Editing a minibinder against mycobacterial adenylate kinase

The target is adenylate kinase from Mycobacteriaceae: MVGLMVEDRILTLIGGPARVGKTTLARRWSTAQRVECLHLDHLLSALAEVATGDALSALRRAPSITTHGPAEWLAELRIRDEVLWKAANAYANSARNGLVMEGGLWPDWVANLHQPHVAIFIVDTADDAADRLVEMTRNDPQSWIAERRWSEAKIRKWATYNRIRSEDIAERAARHRYPVFDIARGISKVQDEAVHYLTKHSPVRS

The starting design is a minibinder of 75 residues: MLIYKVEIKGYTIEAWKDEGAGYEVSAFDENGEDADSEIVTIVFKELRDFLADNDNVTEEQYKKFVKENISLAKL

Modelled complex:
């Protein structure tokens, strides 16, 4: 009877902006489900080594809070992420044993997937998000923010942009009836609620 | 990681490559503070685009581009 217990191979998508704990959640869930975990930042790096032309130019345009207002920043991020999404979608189609994918996912594109999936989005709209980011940067000198030696003012500016990204994701995710977990309510609580949701809405794995 | 650095007209202008392969540019004034002026913003958008659109940019090409664009911005 073991063959009759073949589990459905399901795609799980965990979206959100940077620094909301989606990487930790993705690792936790993929380990529990014994499936592959794909980090979109890693896929982006790999694509940039082989892409050419307009695709490569899009991947190389990291939107900068130095050079862009928030609307321009989101627009360029979307252009870069669309190139990434084409590859991520193809990757997901070939992952026959199930997959957990985490990264800067756009709910509108996730909603257009033809294959069965579960998707959640984690965001941060807390009023103290900038204060927390400054504190986290002081406590983690190996973070990418700390490496760049950003002033406190620049860290706070980035937190503002990250909040705008959070609000955009939350609005789009709600439009498609995907759950949104906001770490303004507490990151540990959100992690547990997200795992509970995924457990309830994913096929049972014996 | 830091890829290029040049000092010009009291600015220190850095180009960084992030883990995702994107290029970022940053500027610091003579006091080491973040430079955040309209003129610096204009130059850096063009610099980021230059780095994104061209393979194998040398340090000399980087410095030349920064000097020409800073000069054109009429700081």

The site is rich in arginine. The binder's helix lies against target Arg60, Arg61, Thr66 and Thr67 and reaches Glu72 and Glu76, while its strands and an adjoining loop meet the target stretch from Glu147 to Ser151. All structures here are predictions, and each effect on binding is computed from them rather than measured. Each step edits the parent, meaning the best design so far.

Step 1. D49Q replaces binder Asp49, a helix residue that forms a salt bridge with target Arg61. The variant underperforms the parent by a wide margin in silico and cannot be placed reliably on the target. A longer, uncharged side chain may be a poor match for the arginine.

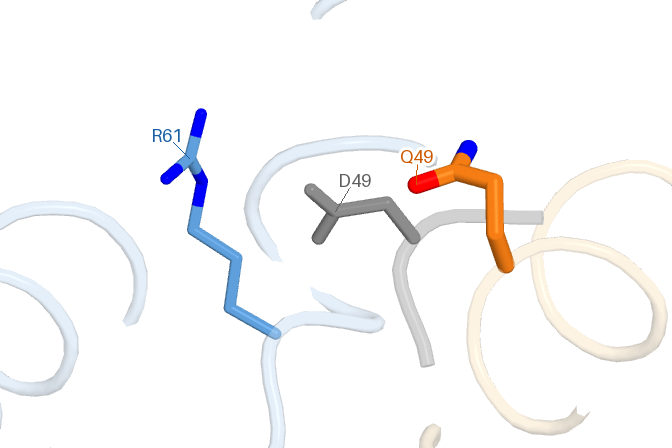
D49Q beside target Arg61, with the old side chain in gray, the new in orange and the target in blue. Each close-up shows one of several predicted models, with close polar atoms joined by dashes; a bond that most other predictions lack is treated as absent in the text.

Step 2. A52E puts an acid in place of binder Ala52, which rests against target Arg60 and Arg61 from the helix. This design underperforms, and its binding mode is uncertain. Despite the complementary charge, glutamate may be too large here.

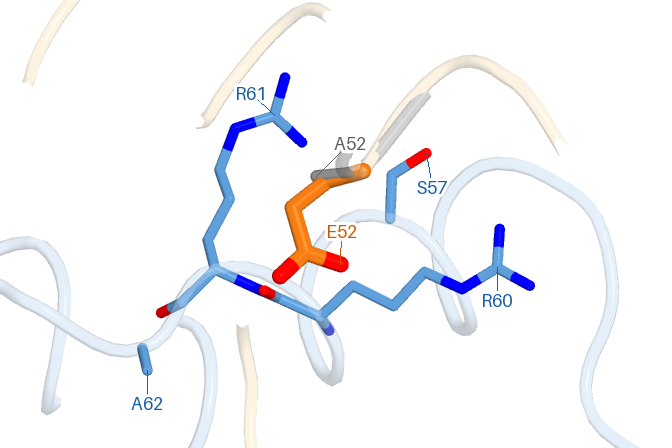
A52E overlaid on the parent's pose, with target Ser57, Arg60, Arg61 and Ala62.

Step 3. N54Q lengthens binder Asn54, a loop residue that only grazes target Arg60. In silico the result falls far below the parent. No dependable complex emerges, and the faint original contact does not explain so large a loss.

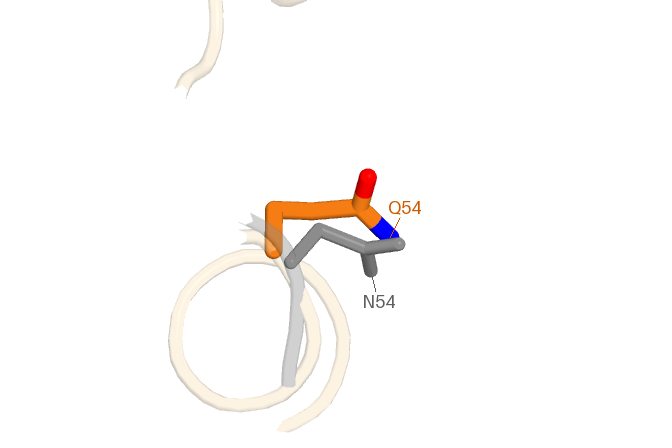
N54Q overlaid on the parent's pose, with no target residue near enough to draw.

Step 4. K45G removes the side chain of binder Lys45, which lies against target Thr67 and pairs with Glu72. The edit underperforms and leaves the docking unresolved. Lost contacts may contribute, as may glycine's tendency to destabilize a helix.

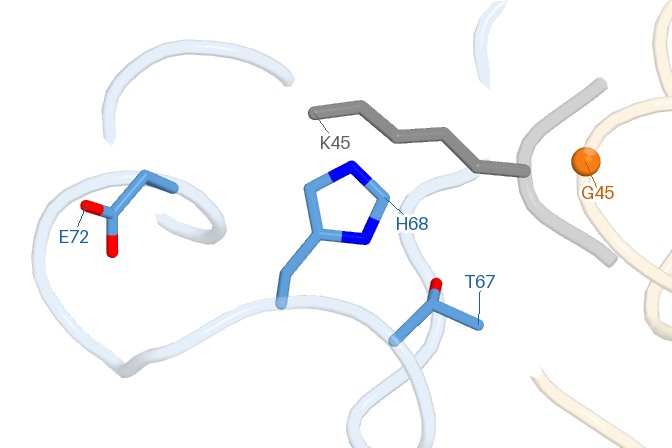
K45G with target Thr67, His68 and Glu72.

Step 5. E24Y and A52E come together. Binder Glu24, on the third strand, forms a salt bridge with target Arg148, and Ala52 touches target Arg60 and Arg61. The pair underperforms heavily, with no trustworthy placement. Removing the strand's acid plausibly adds to the cost already seen for A52E.

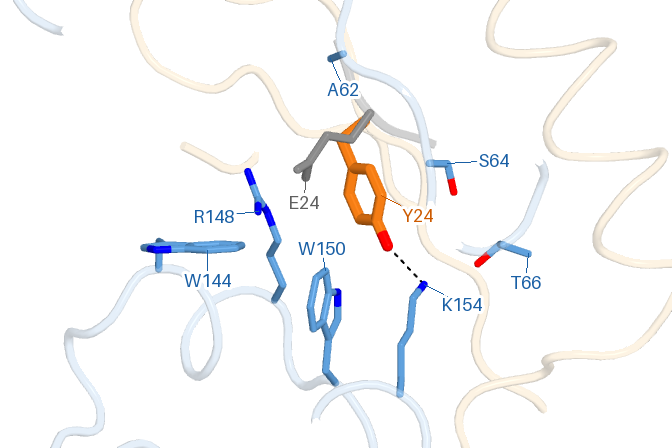
E24Y among target residues including Ser64, Arg148 and Trp150.

Step 6. G20D alters a binder loop glycine that brushes target Leu44 and Ser45, while D49K reverses the charge facing target Arg61. The variant underperforms in silico. Its contacts cannot be assigned, and although lysine could repel the arginine, this step does not separate the edits.

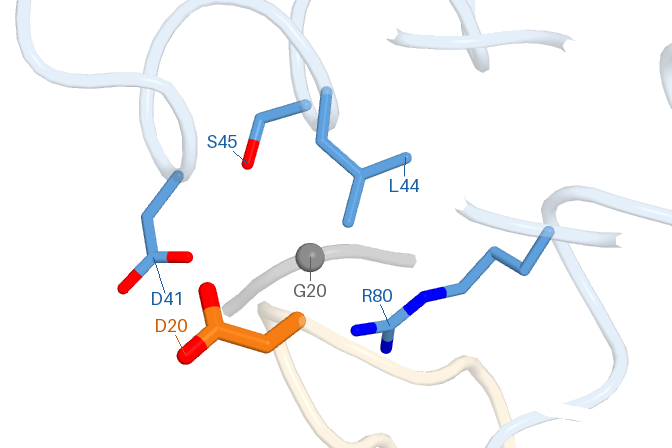
G20D overlaid on the parent's pose, with target Asp41, Leu44, Ser45 and Arg80.

Step 7. Y23E replaces binder Tyr23, a third-strand residue that lies against target Arg60 and shares a backbone hydrogen bond with it. The parent outperforms this variant, whose position on the target is unclear. The aromatic ring may offer a packing surface that an acid cannot replace.

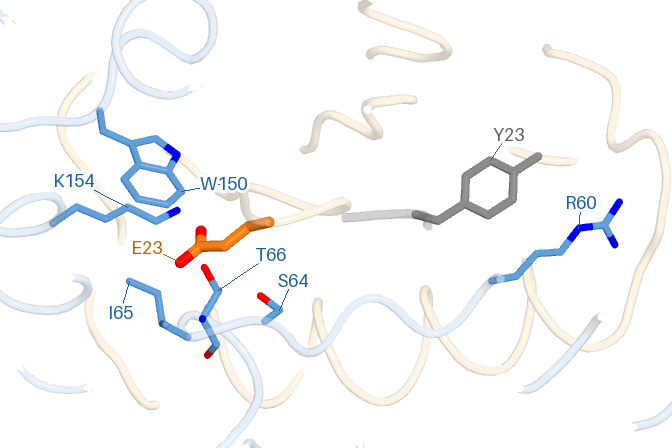
Y23E overlaid on the parent's pose, with target residues including Arg60, Ser64 and Thr66.

Step 8. F44L trims binder Phe44, a helix residue in contact with target Thr66. The variant outperforms the parent in silico, and F44L is carried forward. Leu44 only skims target Thr66 and Thr67, while binder Asp34 gains a hydrogen bond to the backbone of target Ser151. The smaller side chain may let the binder settle more comfortably.

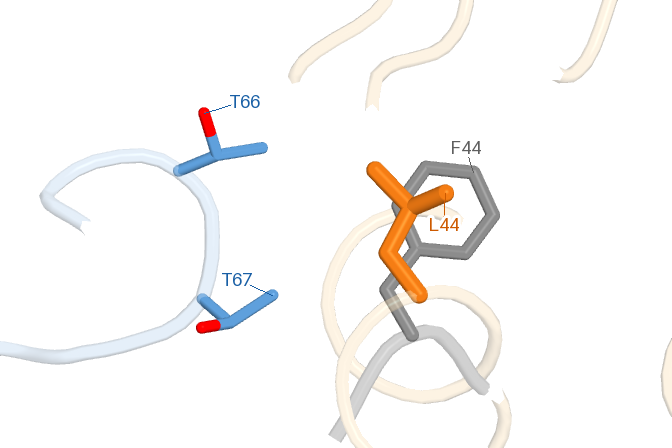
F44L with target Thr66 and Thr67.

Step 9. D49K, now alone, replaces the binder aspartate paired with target Arg61. It underperforms the new parent. Lys49 finds no lasting partner, and binder Arg48 and Ala52 lose their packing against Arg61, consistent with repulsion between positive charges.

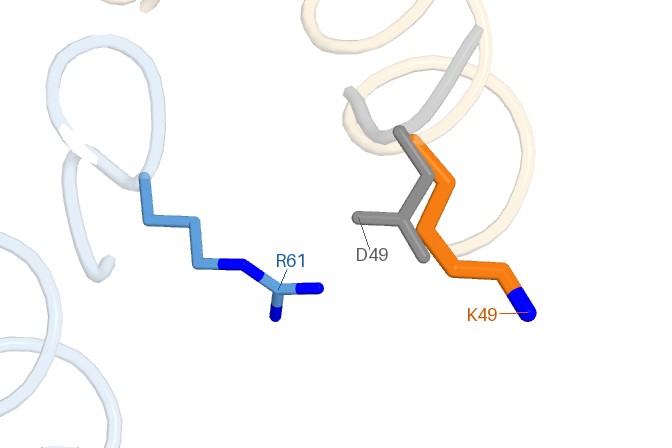
D49K beside target Arg61.

Step 10. D34R changes the binder loop aspartate that hydrogen-bonds to target Ser151, and T41D changes a helix threonine touching target Thr67. Together they underperform severely, and no reliable complex is predicted. Either a bulky cation near Ser151 or a new charge against Thr67 could be responsible.

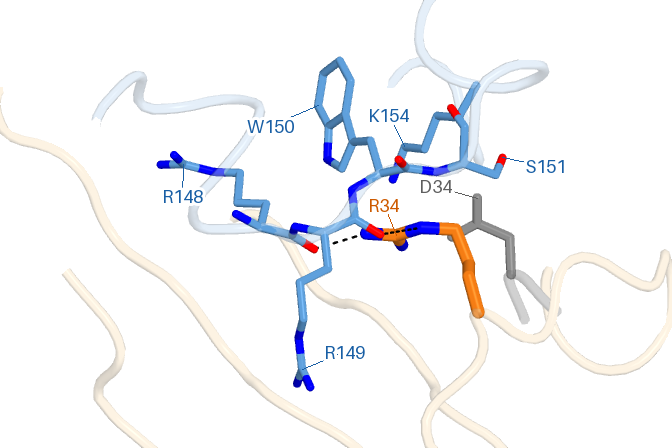
D34R with target Arg148, Arg149, Trp150, Ser151 and Lys154.

Step 11. A52W enlarges the binder alanine beside target Arg60 and Arg61, and D55Q neutralizes a loop aspartate paired with Arg60. The combination underperforms. Trp52 spreads across target Arg60 to Pro63 and Glu76 and bonds to the Arg60 backbone, while Gln55 touches target Leu56. The added surface may not repay the lost salt bridge and the loss of binder Arg48's packing against Arg61, though neither edit is isolated.

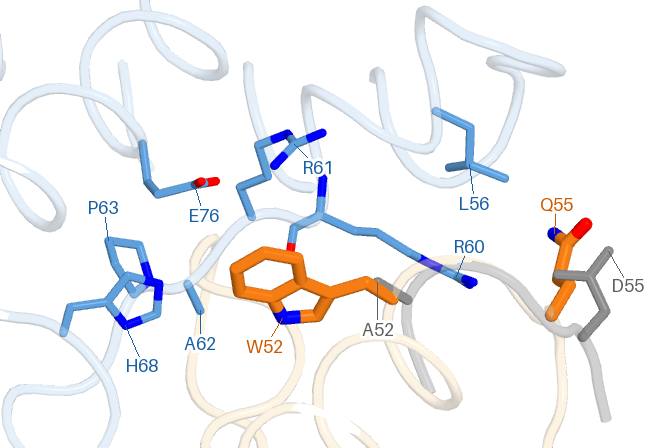
A52W and D55Q with target residues including Leu56, Arg60, Arg61 and Glu76.

Step 12. D36E extends binder Asp36, a loop residue with no persistent target contact. This variant outperforms in silico and becomes the parent, retaining F44L. Glu36 lies against target Thr66 and Lys154 and forms a salt bridge with the lysine. The extra methylene probably supplies the necessary reach.

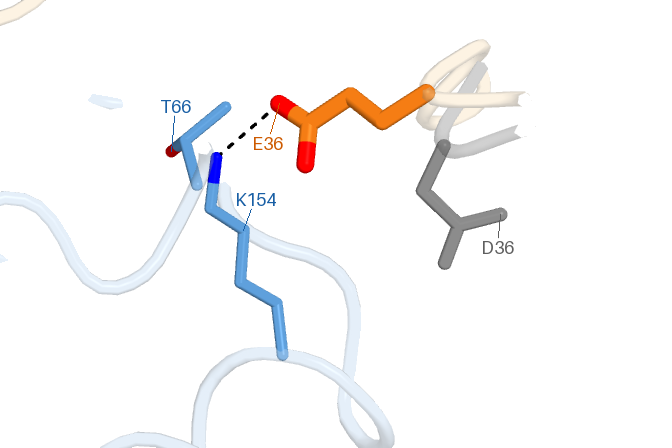
D36E with target Thr66 and Lys154.

Step 13. D49N neutralizes binder Asp49, which pairs with target Arg61 but now also sits near target Glu76. The variant performs about level with the parent and is not retained. Asn49 touches and hydrogen-bonds to Arg61, while binder Glu24 exchanges target Arg148 for Ser64. Given the glutamine and lysine results, a short hydrogen-bond acceptor seems more important at position 49 than a negative charge.

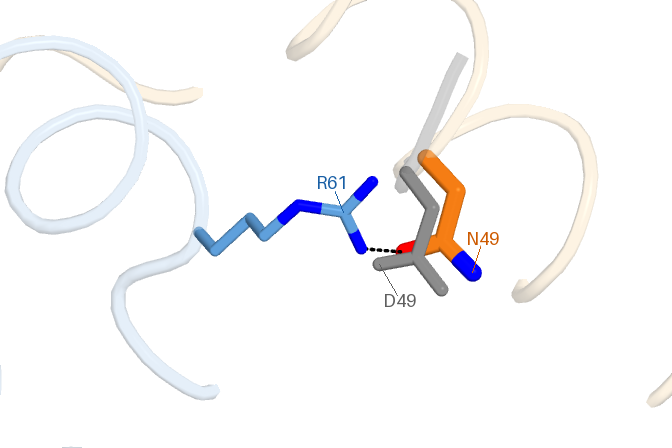
D49N beside target Arg61.

Step 14. K45S shortens binder Lys45, which in this parent rests against target Thr67 and His68. The design underperforms in silico. Ser45 keeps only Thr67, and binder Thr41 loses its own contact there. As with glycine, the side chain appears too short to cover this patch.

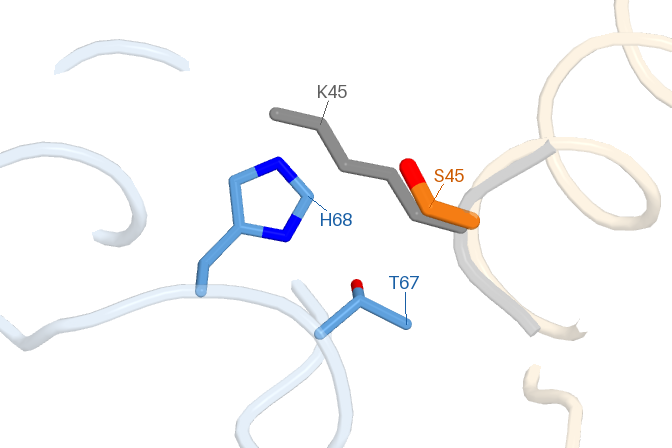
K45S with target Thr67 and His68.

Step 15. D34Q replaces binder Asp34, hydrogen-bonded to the side chain and backbone of target Ser151. The parent outperforms it by a large margin. Gln34 keeps those bonds, but binder Glu24 leaves target Arg148 for Thr66 and Lys154, and binder Glu36 loses Thr66. Accommodating the longer, neutral residue may shift the neighbouring interface.

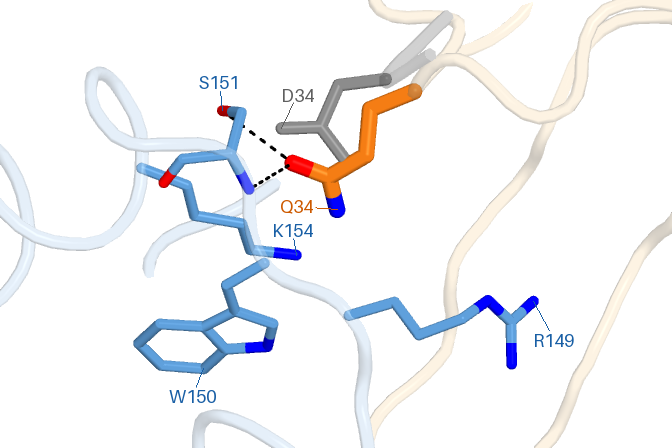
D34Q with target Arg149, Trp150, Ser151 and Lys154.

Step 16. W16R replaces binder Trp16, which lies against target Glu147 and Arg148 from the second strand, and G20H replaces the loop glycine grazing target Leu44 and Ser45. The pair outperforms the parent in silico, and both edits are kept. Arg16 forms a salt bridge with Glu147 while touching the like-charged Arg148, which now pairs with binder Glu19. His20 rests on target Asp41 and hydrogen-bonds to its backbone and to Ser45. These polar contacts probably help, but the gain cannot be assigned to either edit.

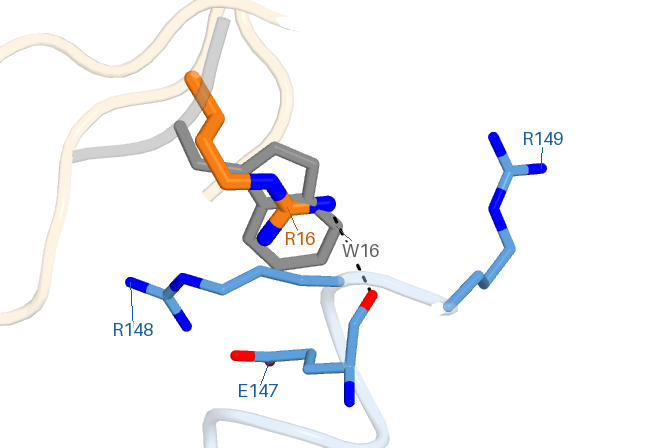
W16R with target Glu147, Arg148 and Arg149.

Step 17. E24D shortens the binder glutamate paired with target Arg148, and S26Y enlarges a serine on the same strand that has no regular target partner. This design underperforms. Asp24 bonds to target Ser64 and Tyr26 meets target Trp150, but binder Arg16 loses Glu147 and Arg148. The new contacts seem a poor exchange for that charged network.

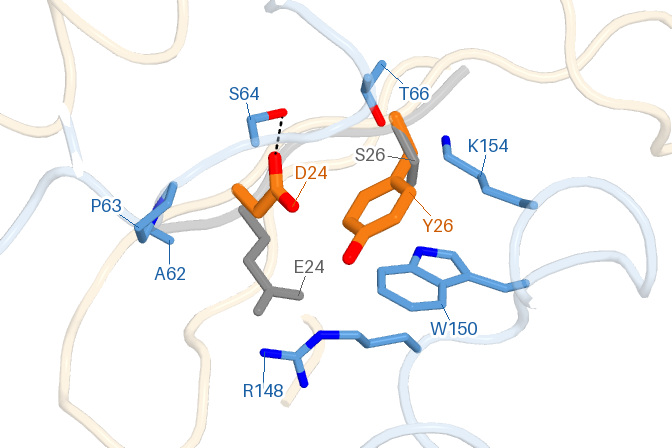
E24D and S26Y with target residues including Ser64, Arg148 and Trp150.

Step 18. E24D now accompanies D34A, altering the binder acids that engage target Arg148 and Ser151 respectively. The variant underperforms greatly in silico. Asp24 keeps the salt bridge, but Ala34 makes no stable contact, and binder Arg16 again loses its partners. Losing the Ser151 bonds is a plausible cause, although D34A is not tested alone.

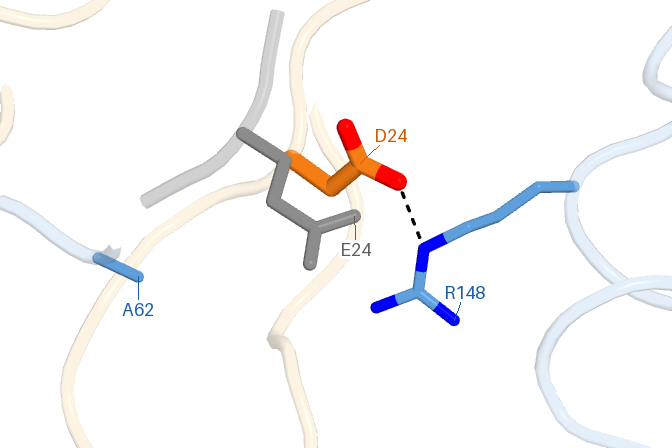
E24D with target Ala62 and Arg148.

The best design comes from step 16 and carries F44L, D36E, W16R and G20H. It far outperforms the starting design in silico, and its interface is predicted with confidence.

Its sequence is: MLIYKVEIKGYTIEARKDEHAGYEVSAFDENGEDAESEIVTIVLKELRDFLADNDNVTEEQYKKFVKENISLAKL

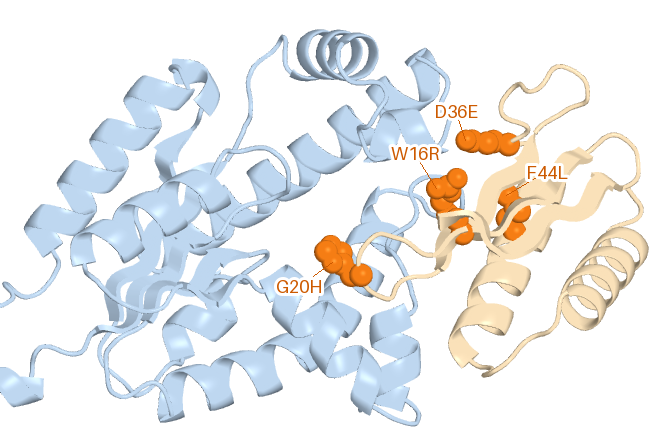
The final complex, with the target in pale blue, the binder in pale orange and side chains changed from the start as orange spheres.

The predictions favor a largely polar binder whose side-chain lengths suit the site. Facing target Glu147 to Lys154, they favor a short aspartate at binder position 34 for Ser151 and a longer glutamate at 36 for Lys154. Glutamate at 24, arginine at 16 and histidine at 20 are also preferred, facing target Arg148, Glu147 and Asp41 respectively, though this evidence comes only from paired edits.

Around target Arg60 and Arg61, the modelled interface relies on binder Tyr23, a short acceptor such as aspartate or asparagine at 49, and a small residue at 52, with Asp53 and Asp55 supplying salt bridges. Beside target Thr66 to His68, leucine is preferred to phenylalanine at binder position 44, and a long lysine suits 45. The predictions argue against lysine or glutamine at 49, an acid at 23 or 52, a short residue at 45, and glutamine at 34 or 54. Neither extra negative charge nor extra contact area reliably improves predicted binding to this arginine-rich surface.